A patch that mixes charge with grease poses an awkward problem for an antibody: every acid or base it buries needs a partner, while the oily parts next door want plain contact. The target here is a transcriptional regulator of the XRE family from Planctomycetota, and its site has just this mixture. A helix carries acidic and basic side chains close together, and hydrophobic residues lie on either side. The binder is an antibody Fv, a heavy and a light variable domain. Every structure here is a model, and every effect on binding is a prediction drawn from such models, not a measurement.

Target sequence: MGNRMMLTFGQKIRELRKAKALGQRAVAAEVGINFTYLSKIENDKVDFAAFPSEETIRRLAKVLDADVDQLLLMAEKIPDRIRRRVLERPEAFRLIAELDDKSLDRLVETIRVS

Starting binder, heavy then light: VH: QVQLVESGPGLVQPSQSLSITCTVSGFSLSDSYIHWVRQSPGKGLEWLGVIYSRGSSWYNAAFISRLSITKDNSKSQVFFKMNSLQPNDTAVYYCDRREYGEKPVVYWGQGTLVTVSA VL: DVLMTQSPLSLPVSLGDQASISCRSSQTVLVILGTILLEWYLQKPGQSPKLLIYKASNRAYGVPDRFSGSGSGTDFTLKISRVEAEDLGVYYCFQRSLSQDTFGGGTKLEIK

Backbone model:
């Protein structure tokens, strides 16, 4: 796994915001949060390394036109759809969790059909 | 413009190693799967292996003991190394990028001829 | 390993003829969500291979409708309804599976 460094949640939010040429104040206003809080999020400076609430993340995803499941997972929150699926099929996810990275990558490529 | 270009040594002596660099442009290597294929007169096209976006690799079982595929995302380069070449390894070697989806596309390099002297 | 066997090895035709190329796999080709993981490639002289058919029967971008793919399970066919000079080259079938990918041995389409 020696390619590029993975982005933090905050870095991803900043990247998405800059890609849409939006200012922090505009995004914060649309999401309904304090602009200083958004600044802390983007700079990985939120106290106790806390992530925003799931509702705040969903609003960020909407404003930034971003994949909500990706942002939730980067914030260590499991989307409800995925959580329910794990609880329905625990044996399948236990097996998947035991795959090494190359086997998981091979599986993922093989099942990508659309 | 998506482009892949293979660069290899041309001529290799028996039992030596082959190194080929696939240089890509027009897309991010960190988000892509790069496959390797060779073409020889005796066997036509042969799939050799793949390197995934996260940097893991998967190999054709017949080549796994002597093949290594790695990459450097910051240089937009994929590195193909195969050990212990013999004359029947003479082939044109390709890298390709596969895009899956509703209308899949495969982008190929022009290939590089590698000759293993008899 | 999934072995892909093509026939014929060489197919001489006249312009305007129909051509038919067979591909047989040693195992049922993998199907994921109704998608058959079987493809056809054309390699014209001096060029890199080019995707013609994916999902056994779907034409890739820019491929004329005179090309058609069919089949399921272990038996697959590529047909060219009216061969043109630009169709000259070697045709390969190709399968993807969890263990590895495999090309067929190739069929050379030649104009008489």
């Amino acid at each position: 796994m020696g390619n590029r460094m993975m982005l933090t949640f905050g870095q991803k939010i900043r990247e998405l915001r800059k890609a849409k040429a939006l200012g922090q104040r505009a995004v914060a206003a649309e999401v309904g949060i304090n602009f200083t809080y958004l600044s802390k999020i983007e700079n990985d400076k939120v106290d106790f390394a806390a992530f925003p609430s799931e509702e705040t993340i969903r609003r960020l995803a909407k404003v930034l036109d971003a994949d909500v499941d990706q942002l939730l997972l980067m914030a260590e929150k499991i989307p409800d759809r995925i959580r329910r699926r794990v609880l329905e099929r625990p044996e399948a996810f236990r097996l998947i969790a035991e795959l090494d990275d190359k086997s998981l990558d091979r599986l993922v490529e093989t099942i990508r059909v659309s | 413009q998506v482009q892949l270009v293979e660069s290899g040594p041309g001529l290799v002596q028996p039992s030596q190693s082959l190194s080929i660099t696939c240089t890509v442009s027009g897309f991010s290597l960190s988000d892509s799967y790069i496959h390797w294929v060779r073409q020889s007169p005796g066997k036509g096209l042969e799939w050799l292996g793949v390197i995934y976006s996260r940097g893991s690799s998967w190999y054709n079982a017949a080549f796994i003991s002597r093949l290594s595929i790695t990459k450097d995302n910051s240089k937009s380069q994929v590195f193909f190394k195969m050990n212990s070449l013999q004359p029947n390894d003479t082939a044109v070697y390709y890298c390709d990028r596969r895009e899956y989806g509703e209308k899949p596309v495969v982008y190929w390099g022009q290939g590089t001829l590698v000759t293993v002297s008899a | 390993d999934v072995l892909m066997t093509q026939s014929p090895l060489s197919l001489p035709v006249s312009l305007g003829d129909q051509a038919s190329i067979s591909c047989r796999s040693s195992q049922t080709v993998l199907v994921i969500l109704g998608t058959i993981l079987l493809e056809w490639y054309l390699q014209k002289p001096g060029q890199s291979p080019k995707l013609l058919i994916y999902k056994a029967s779907n034409r890739a971008y820019g491929v004329p409708d005179r090309f058609s793919g069919s089949g399921s399970g272990t038996d697959f066919t590529l047909k060219i309804s009216r061969v043109e000079a630009e169709d000259l080259g070697v045709y390969y079938c190709f399968q993807r599976s969890l263990s590895q990918d495999t090309f067929g041995g190739g069929t050379k389409l030649e104009i008489k």

Residues are numbered sequentially along each chain as shown, not by an antibody scheme. In the starting model, heavy Tyr52 and Tyr100 lie against the target's charged helix, around Asp105, Arg106, Glu109 and Arg112. Light Asp101 pairs with Arg106, and light Ile32 and Thr35 cover the oily end at Ile111 and Val113. This design is the first template, and each round starts from the best design so far.

The first round makes one light-chain replacement, Asp101 to Ser, in CDR-L3. Next to the template, the Asp101 to Ser variant is predicted to bind the target worse. Asp101 forms a salt bridge with target Arg106. Serine has no charge to offer in return, which probably accounts for the loss, although the variant's own pose is too uncertain to read in detail. The template stays.

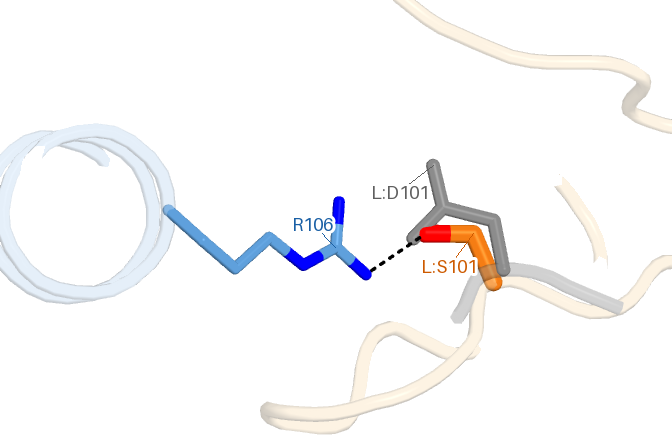
Light Asp101 to Ser beside target Arg106, with the old side chain in gray, the new one in orange and the target in blue. These views use one predicted model apiece and draw its polar contacts as dashes; the text goes by what most predictions agree on, which may be fewer bonds.

The next round turns to CDR-H1. Flag on heavy Ser30 to Tyr: a probable no-op for predicted affinity. Serine rests against target Arg4, and so does tyrosine. The larger ring finds no new partner in this model, which fits the flat result. The template is unchanged.

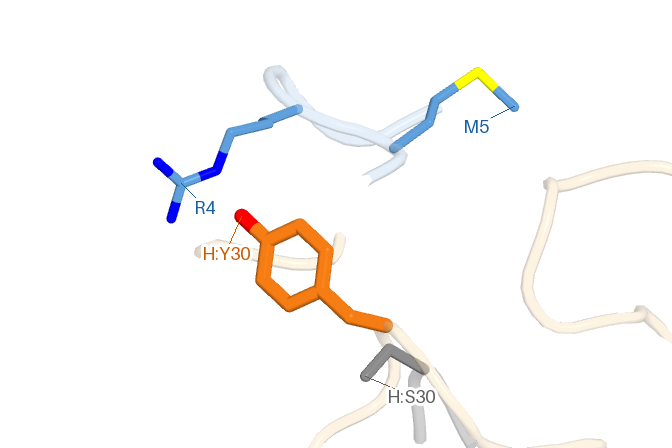
Heavy Ser30 to Tyr, with target Arg4 and Met5.

Two heavy-chain tyrosines now change together. Owing to Tyr52 to Arg and Tyr100 to Thr, the complex is predicted to weaken severely. Tyr52, in CDR-H2, packs on Asp105, Arg106 and Glu109 and hydrogen-bonds to the last two; Tyr100, in CDR-H3, packs on Glu109 and Arg112 and hydrogen-bonds to Glu109. The variant has no dependable pose. Losing two aromatic surfaces at once is a likely cause, but the pair cannot be separated. Neither replacement is kept.

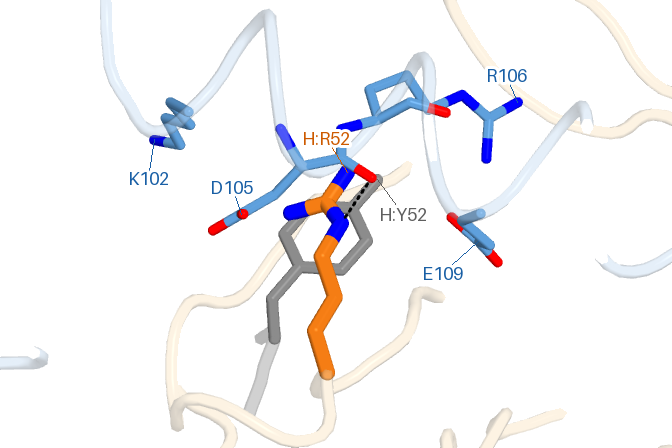
Heavy Tyr52 to Arg, with target Lys102, Asp105, Arg106 and Glu109.

The following round pairs heavy Asp31 to Arg with heavy Tyr52 to Gly. Next to the template, this double variant is predicted to bind the target far worse. Asp31 has no steady contact to lose, whereas glycine removes the whole Tyr52 side chain from the charged helix. That makes position 52 the likelier culprit, though the model of the variant is unreliable and the reversed charge at 31 may contribute. The template stands.

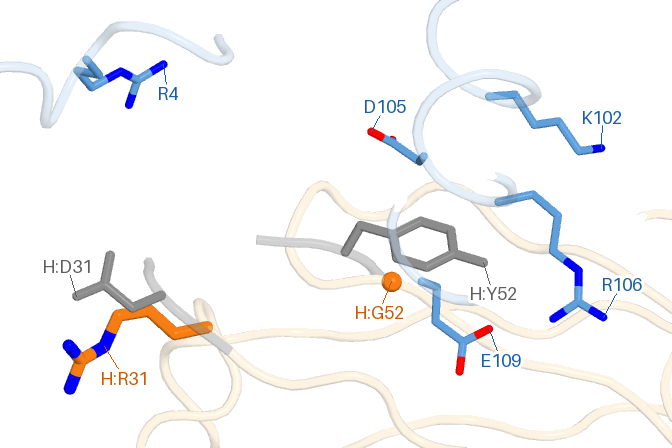
Heavy Tyr52 to Gly and Asp31 to Arg, with target Arg4, Lys102, Asp105, Arg106 and Glu109.

Now one replacement falls in each chain. Flag on heavy Tyr52 to His with light Asp101 to Trp: a possible large loss of predicted affinity. Histidine is aromatic but smaller than tyrosine, and tryptophan cannot supply the negative charge that meets Arg106. Either change could hurt, and with no trustworthy pose the shares remain unknown. Both are dropped.

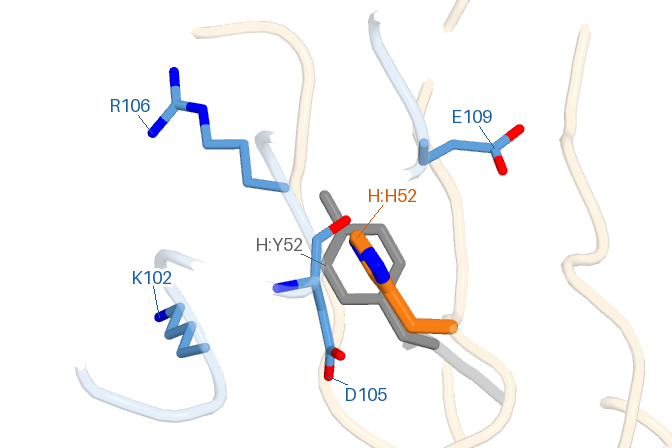
Heavy Tyr52 to His, with target Lys102, Asp105, Arg106 and Glu109.

Heavy Tyr33 to Ile is next, together with light Lys55 to Gly. Owing to these two, the complex is predicted to stay about as strong as before. Tyr33 packs on target Glu109 and hydrogen-bonds to Arg112; isoleucine keeps the packing but, being nonpolar, loses the bond. Light Arg96 gains a hydrogen bond to the backbone of Arg112, which may compensate. Lys55 only grazes Val113, so glycine gives up little. The template keeps its original residues.

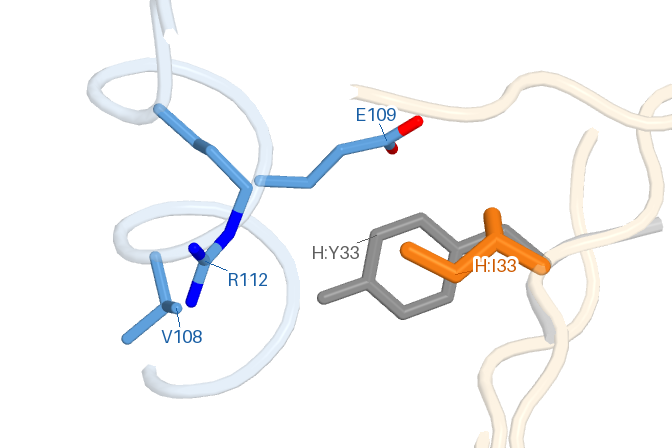
Heavy Tyr33 to Ile, with target Val108, Glu109 and Arg112.

CDR-H2 then receives Tyr52 to Trp and Ser57 to Asn. Next to the template, this variant is predicted to bind the target about equally well. Tryptophan packs on Lys102, Asp105 and Arg106 and keeps the hydrogen bond to Glu109, though not the one to Arg106. A large aromatic ring that can still hydrogen-bond seems an adequate stand-in for tyrosine. Residue 57 makes only slight contact with Lys102 in either form. Neither replacement is carried forward.

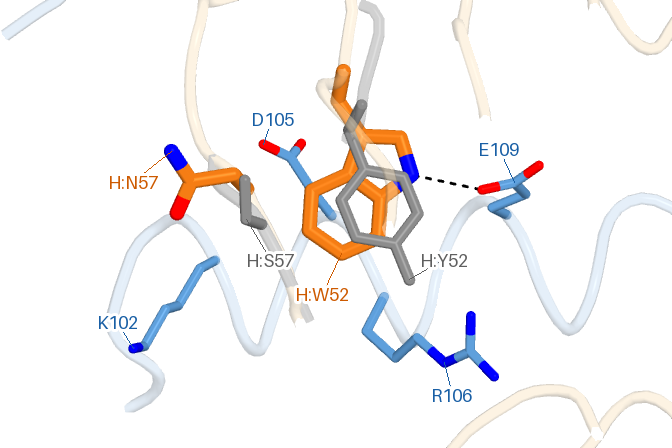
Heavy Tyr52 to Trp and Ser57 to Asn, with target Lys102, Asp105, Arg106 and Glu109.

Ser30 to Tyr returns, this time with heavy Ser53 to Asp. Flag on the pair: a possible gain in predicted affinity. Tyr30 now reaches Met5 and Met6 as well as Arg4, and light Arg96 forms a salt bridge with Glu109. Ser30 to Tyr alone was neutral, so the gain appears only in the combination. Asp53 itself sits near target Asp105, a like charge that should not help, so the contacts do not fully explain the result. Both replacements enter the template.

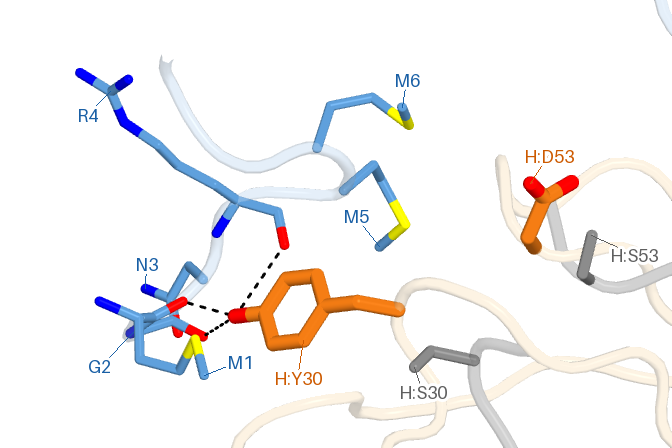
Heavy Ser30 to Tyr and Ser53 to Asp, with target residues Met1 to Met6.

Heavy Ser56 to Arg is a single replacement in CDR-H2. Owing to it, the complex is predicted to weaken severely. Serine packs on Lys102 and hydrogen-bonds to Asp105. Arginine forms salt bridges with Asp101 and Asp105, which looks like an improvement on paper. It also presses a second positive charge against Lys102, and that may be part of the cost, but the contacts do not account for so large a drop. Ser56 stays.

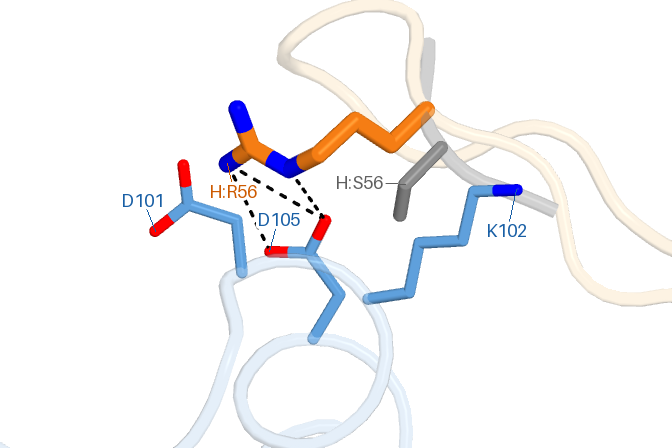
Heavy Ser56 to Arg, with target Asp101, Lys102 and Asp105.

The light chain's Leu37 to Thr, in CDR-L1, follows. Next to the template, the Leu37 to Thr variant is predicted to bind the target about equally well. Leucine packs on Val113, while the smaller, more polar threonine only brushes Thr110 and Val113. Elsewhere the model trades contacts: heavy Asp31 pairs with Lys12, while Tyr100 lets go of Glu109. Such mixed shifts fit a flat result. Leu37 remains.

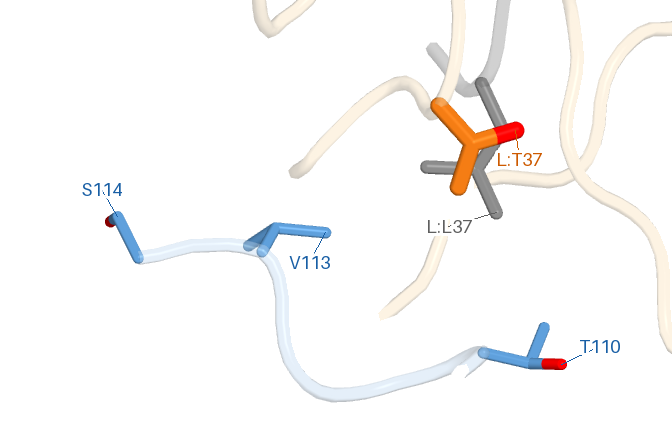
Light Leu37 to Thr, with target Thr110, Val113 and Ser114.

Another round spans both chains, with heavy Arg54 to Gly and light Ser97 to Asp. Flag on this pair: a possible gain in predicted affinity. Arg54 packs on Met6, and glycine leaves only a faint touch on Met5 and Met6. At light 97 the residue's backbone hydrogen-bonds to Arg106 before and after; the new negative charge near that arginine may help. Heavy Asn73 also gains a hydrogen bond to the backbone of Met5. The two replacements cannot be ranked against each other, and both join the template.

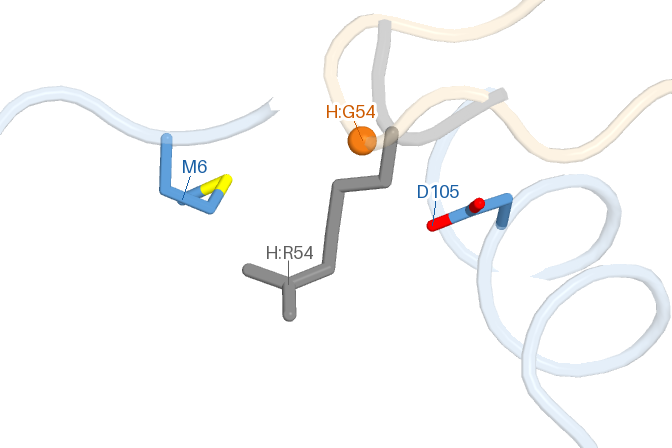
Heavy Arg54 to Gly, with target Met6 and Asp105.

Position 52 is tested again, as heavy Tyr52 to Lys with light Leu33 to His. Owing to these replacements, the complex is predicted to weaken severely. Lysine has no ring to lay on the helix, and it brings positive charge close to Arg106, a plausible reason for the loss. Leu33 has no steady contact in the template, but its share cannot be excluded, and the variant's pose is not dependable. The template is unchanged.

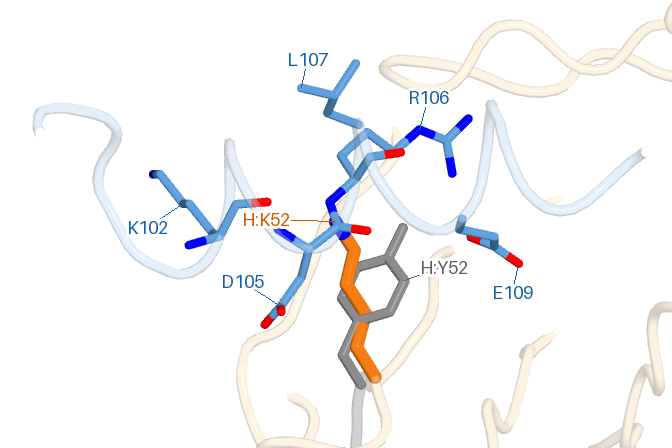
Heavy Tyr52 to Lys, laid onto the earlier design's pose, with target Lys102, Asp105, Arg106, Leu107 and Glu109.

Heavy Tyr100 to His changes CDR-H3 alone. Next to the template, the Tyr100 to His variant is predicted to bind the target better. Histidine keeps everything tyrosine does here: packing on Glu109 and Arg112, and a hydrogen bond to Glu109. A smaller polar ring may simply suit this charged spot. Gly54 also gains a backbone-to-backbone hydrogen bond with Met5, while Tyr33 loses its packing on Arg112. His100 enters the template.

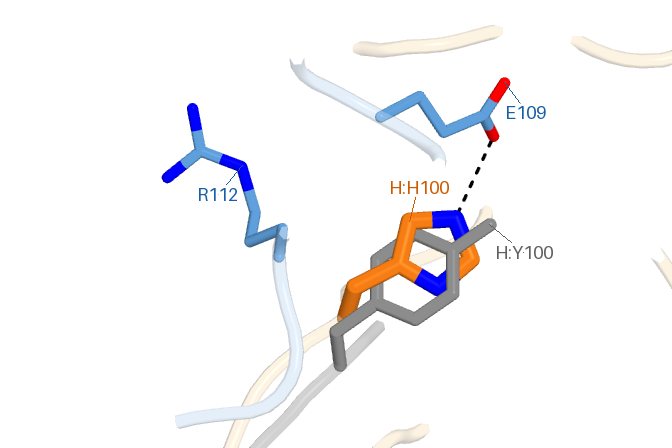
Heavy Tyr100 to His, with target Glu109 and Arg112.

Heavy Ser28 to Gly and Gly101 to Lys come as a pair. Flag on the two: a possible loss of predicted affinity. Gly101 lightly touches Arg112, Val113 and Ser114, but lysine keeps no steady contact, perhaps because its charge is unwelcome near Arg112. Next to it, His100 loses both its packing and its hydrogen bond with Glu109. Tyr30 gains contact with Glu15, evidently not enough to compensate. Which replacement does the harm is unresolved, and both are dropped.

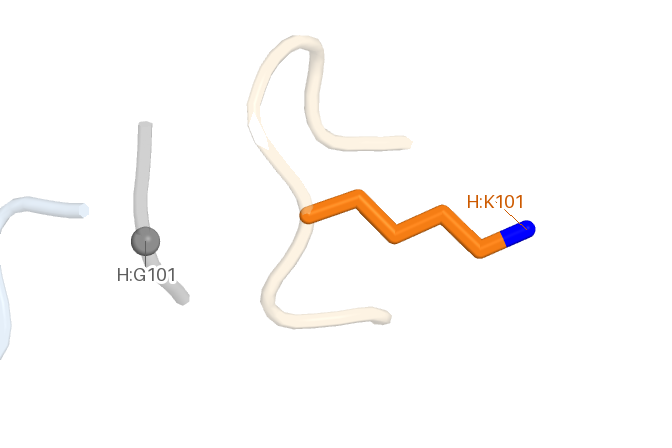
Heavy Gly101 to Lys, with the old binder laid onto the new pose and no target residue close enough to be drawn.

Heavy Tyr30 to Phe removes one hydroxyl. Owing to it, the complex is predicted to stay about as strong as before. Tyrosine packs on Met6 and Leu7; phenylalanine packs on both and on Met5. The ring, rather than the hydroxyl, seems to do the work against these oily residues. Tyr30 stays in the template.

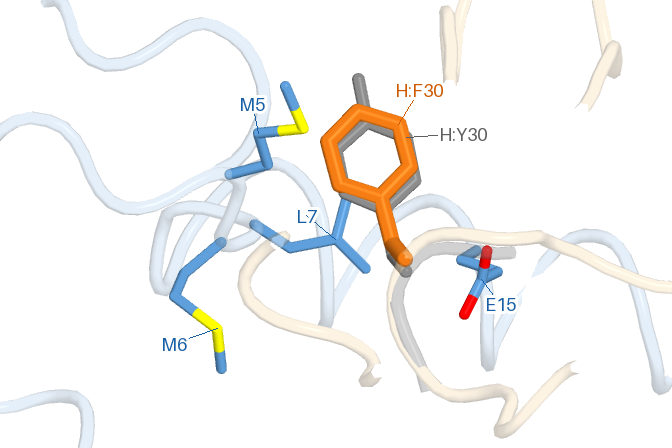
Heavy Tyr30 to Phe, with target Met5, Met6, Leu7 and Glu15.

The best design overall is therefore the template that gained His100. It carries heavy Tyr30, Asp53, Gly54 and His100 and light Asp97, and is predicted to bind far better than the starting antibody.

Final binder, heavy then light: VH: QVQLVESGPGLVQPSQSLSITCTVSGFSLYDSYIHWVRQSPGKGLEWLGVIYDGGSSWYNAAFISRLSITKDNSKSQVFFKMNSLQPNDTAVYYCDRREHGEKPVVYWGQGTLVTVSA VL: DVLMTQSPLSLPVSLGDQASISCRSSQTVLVILGTILLEWYLQKPGQSPKLLIYKASNRAYGVPDRFSGSGSGTDFTLKISRVEAEDLGVYYCFQRDLSQDTFGGGTKLEIK

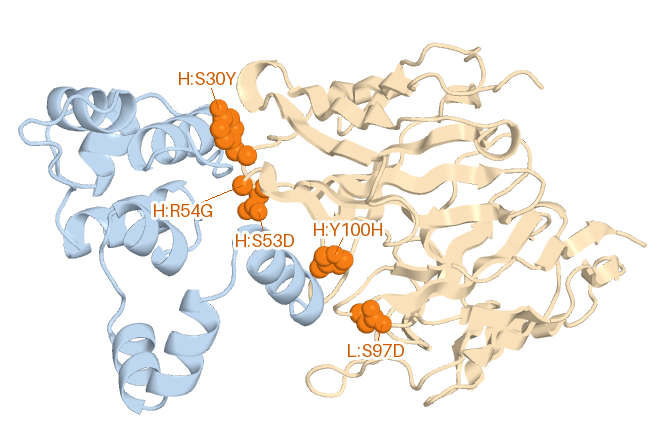
The whole final complex, with the target in pale blue, the binder in pale orange and the side chains that differ from the start as orange spheres.

Taken together, the predictions favor a binder that lays aromatic, hydrogen-bonding side chains on the helix from Lys102 to Arg112 and matches its charges sparingly. Heavy 52 looks central: tyrosine or tryptophan serves, while arginine, glycine, histidine and lysine all coincide with severe losses, though each came with a second replacement. Heavy 100 favors histidine over tyrosine. Light 101 wants a negative charge for Arg106, since serine alone costs affinity in the models. Heavy 56 is best left small and polar, because arginine fails there despite its new salt bridges.

Near Met5, Met6 and Leu7, an aromatic residue at heavy 30 fits well, with or without a hydroxyl, but its benefit appears only alongside Asp53. Gly54 and light Asp97 are favored as a pair, with their separate merits unknown. Heavy 33 and light 37 tolerate change. The main thing to avoid is added positive charge near Lys102, Arg106 and Arg112, a caution that rests on the Ser56 result and, less firmly, on paired replacements. A new salt bridge in a model is no guarantee of a better predicted complex.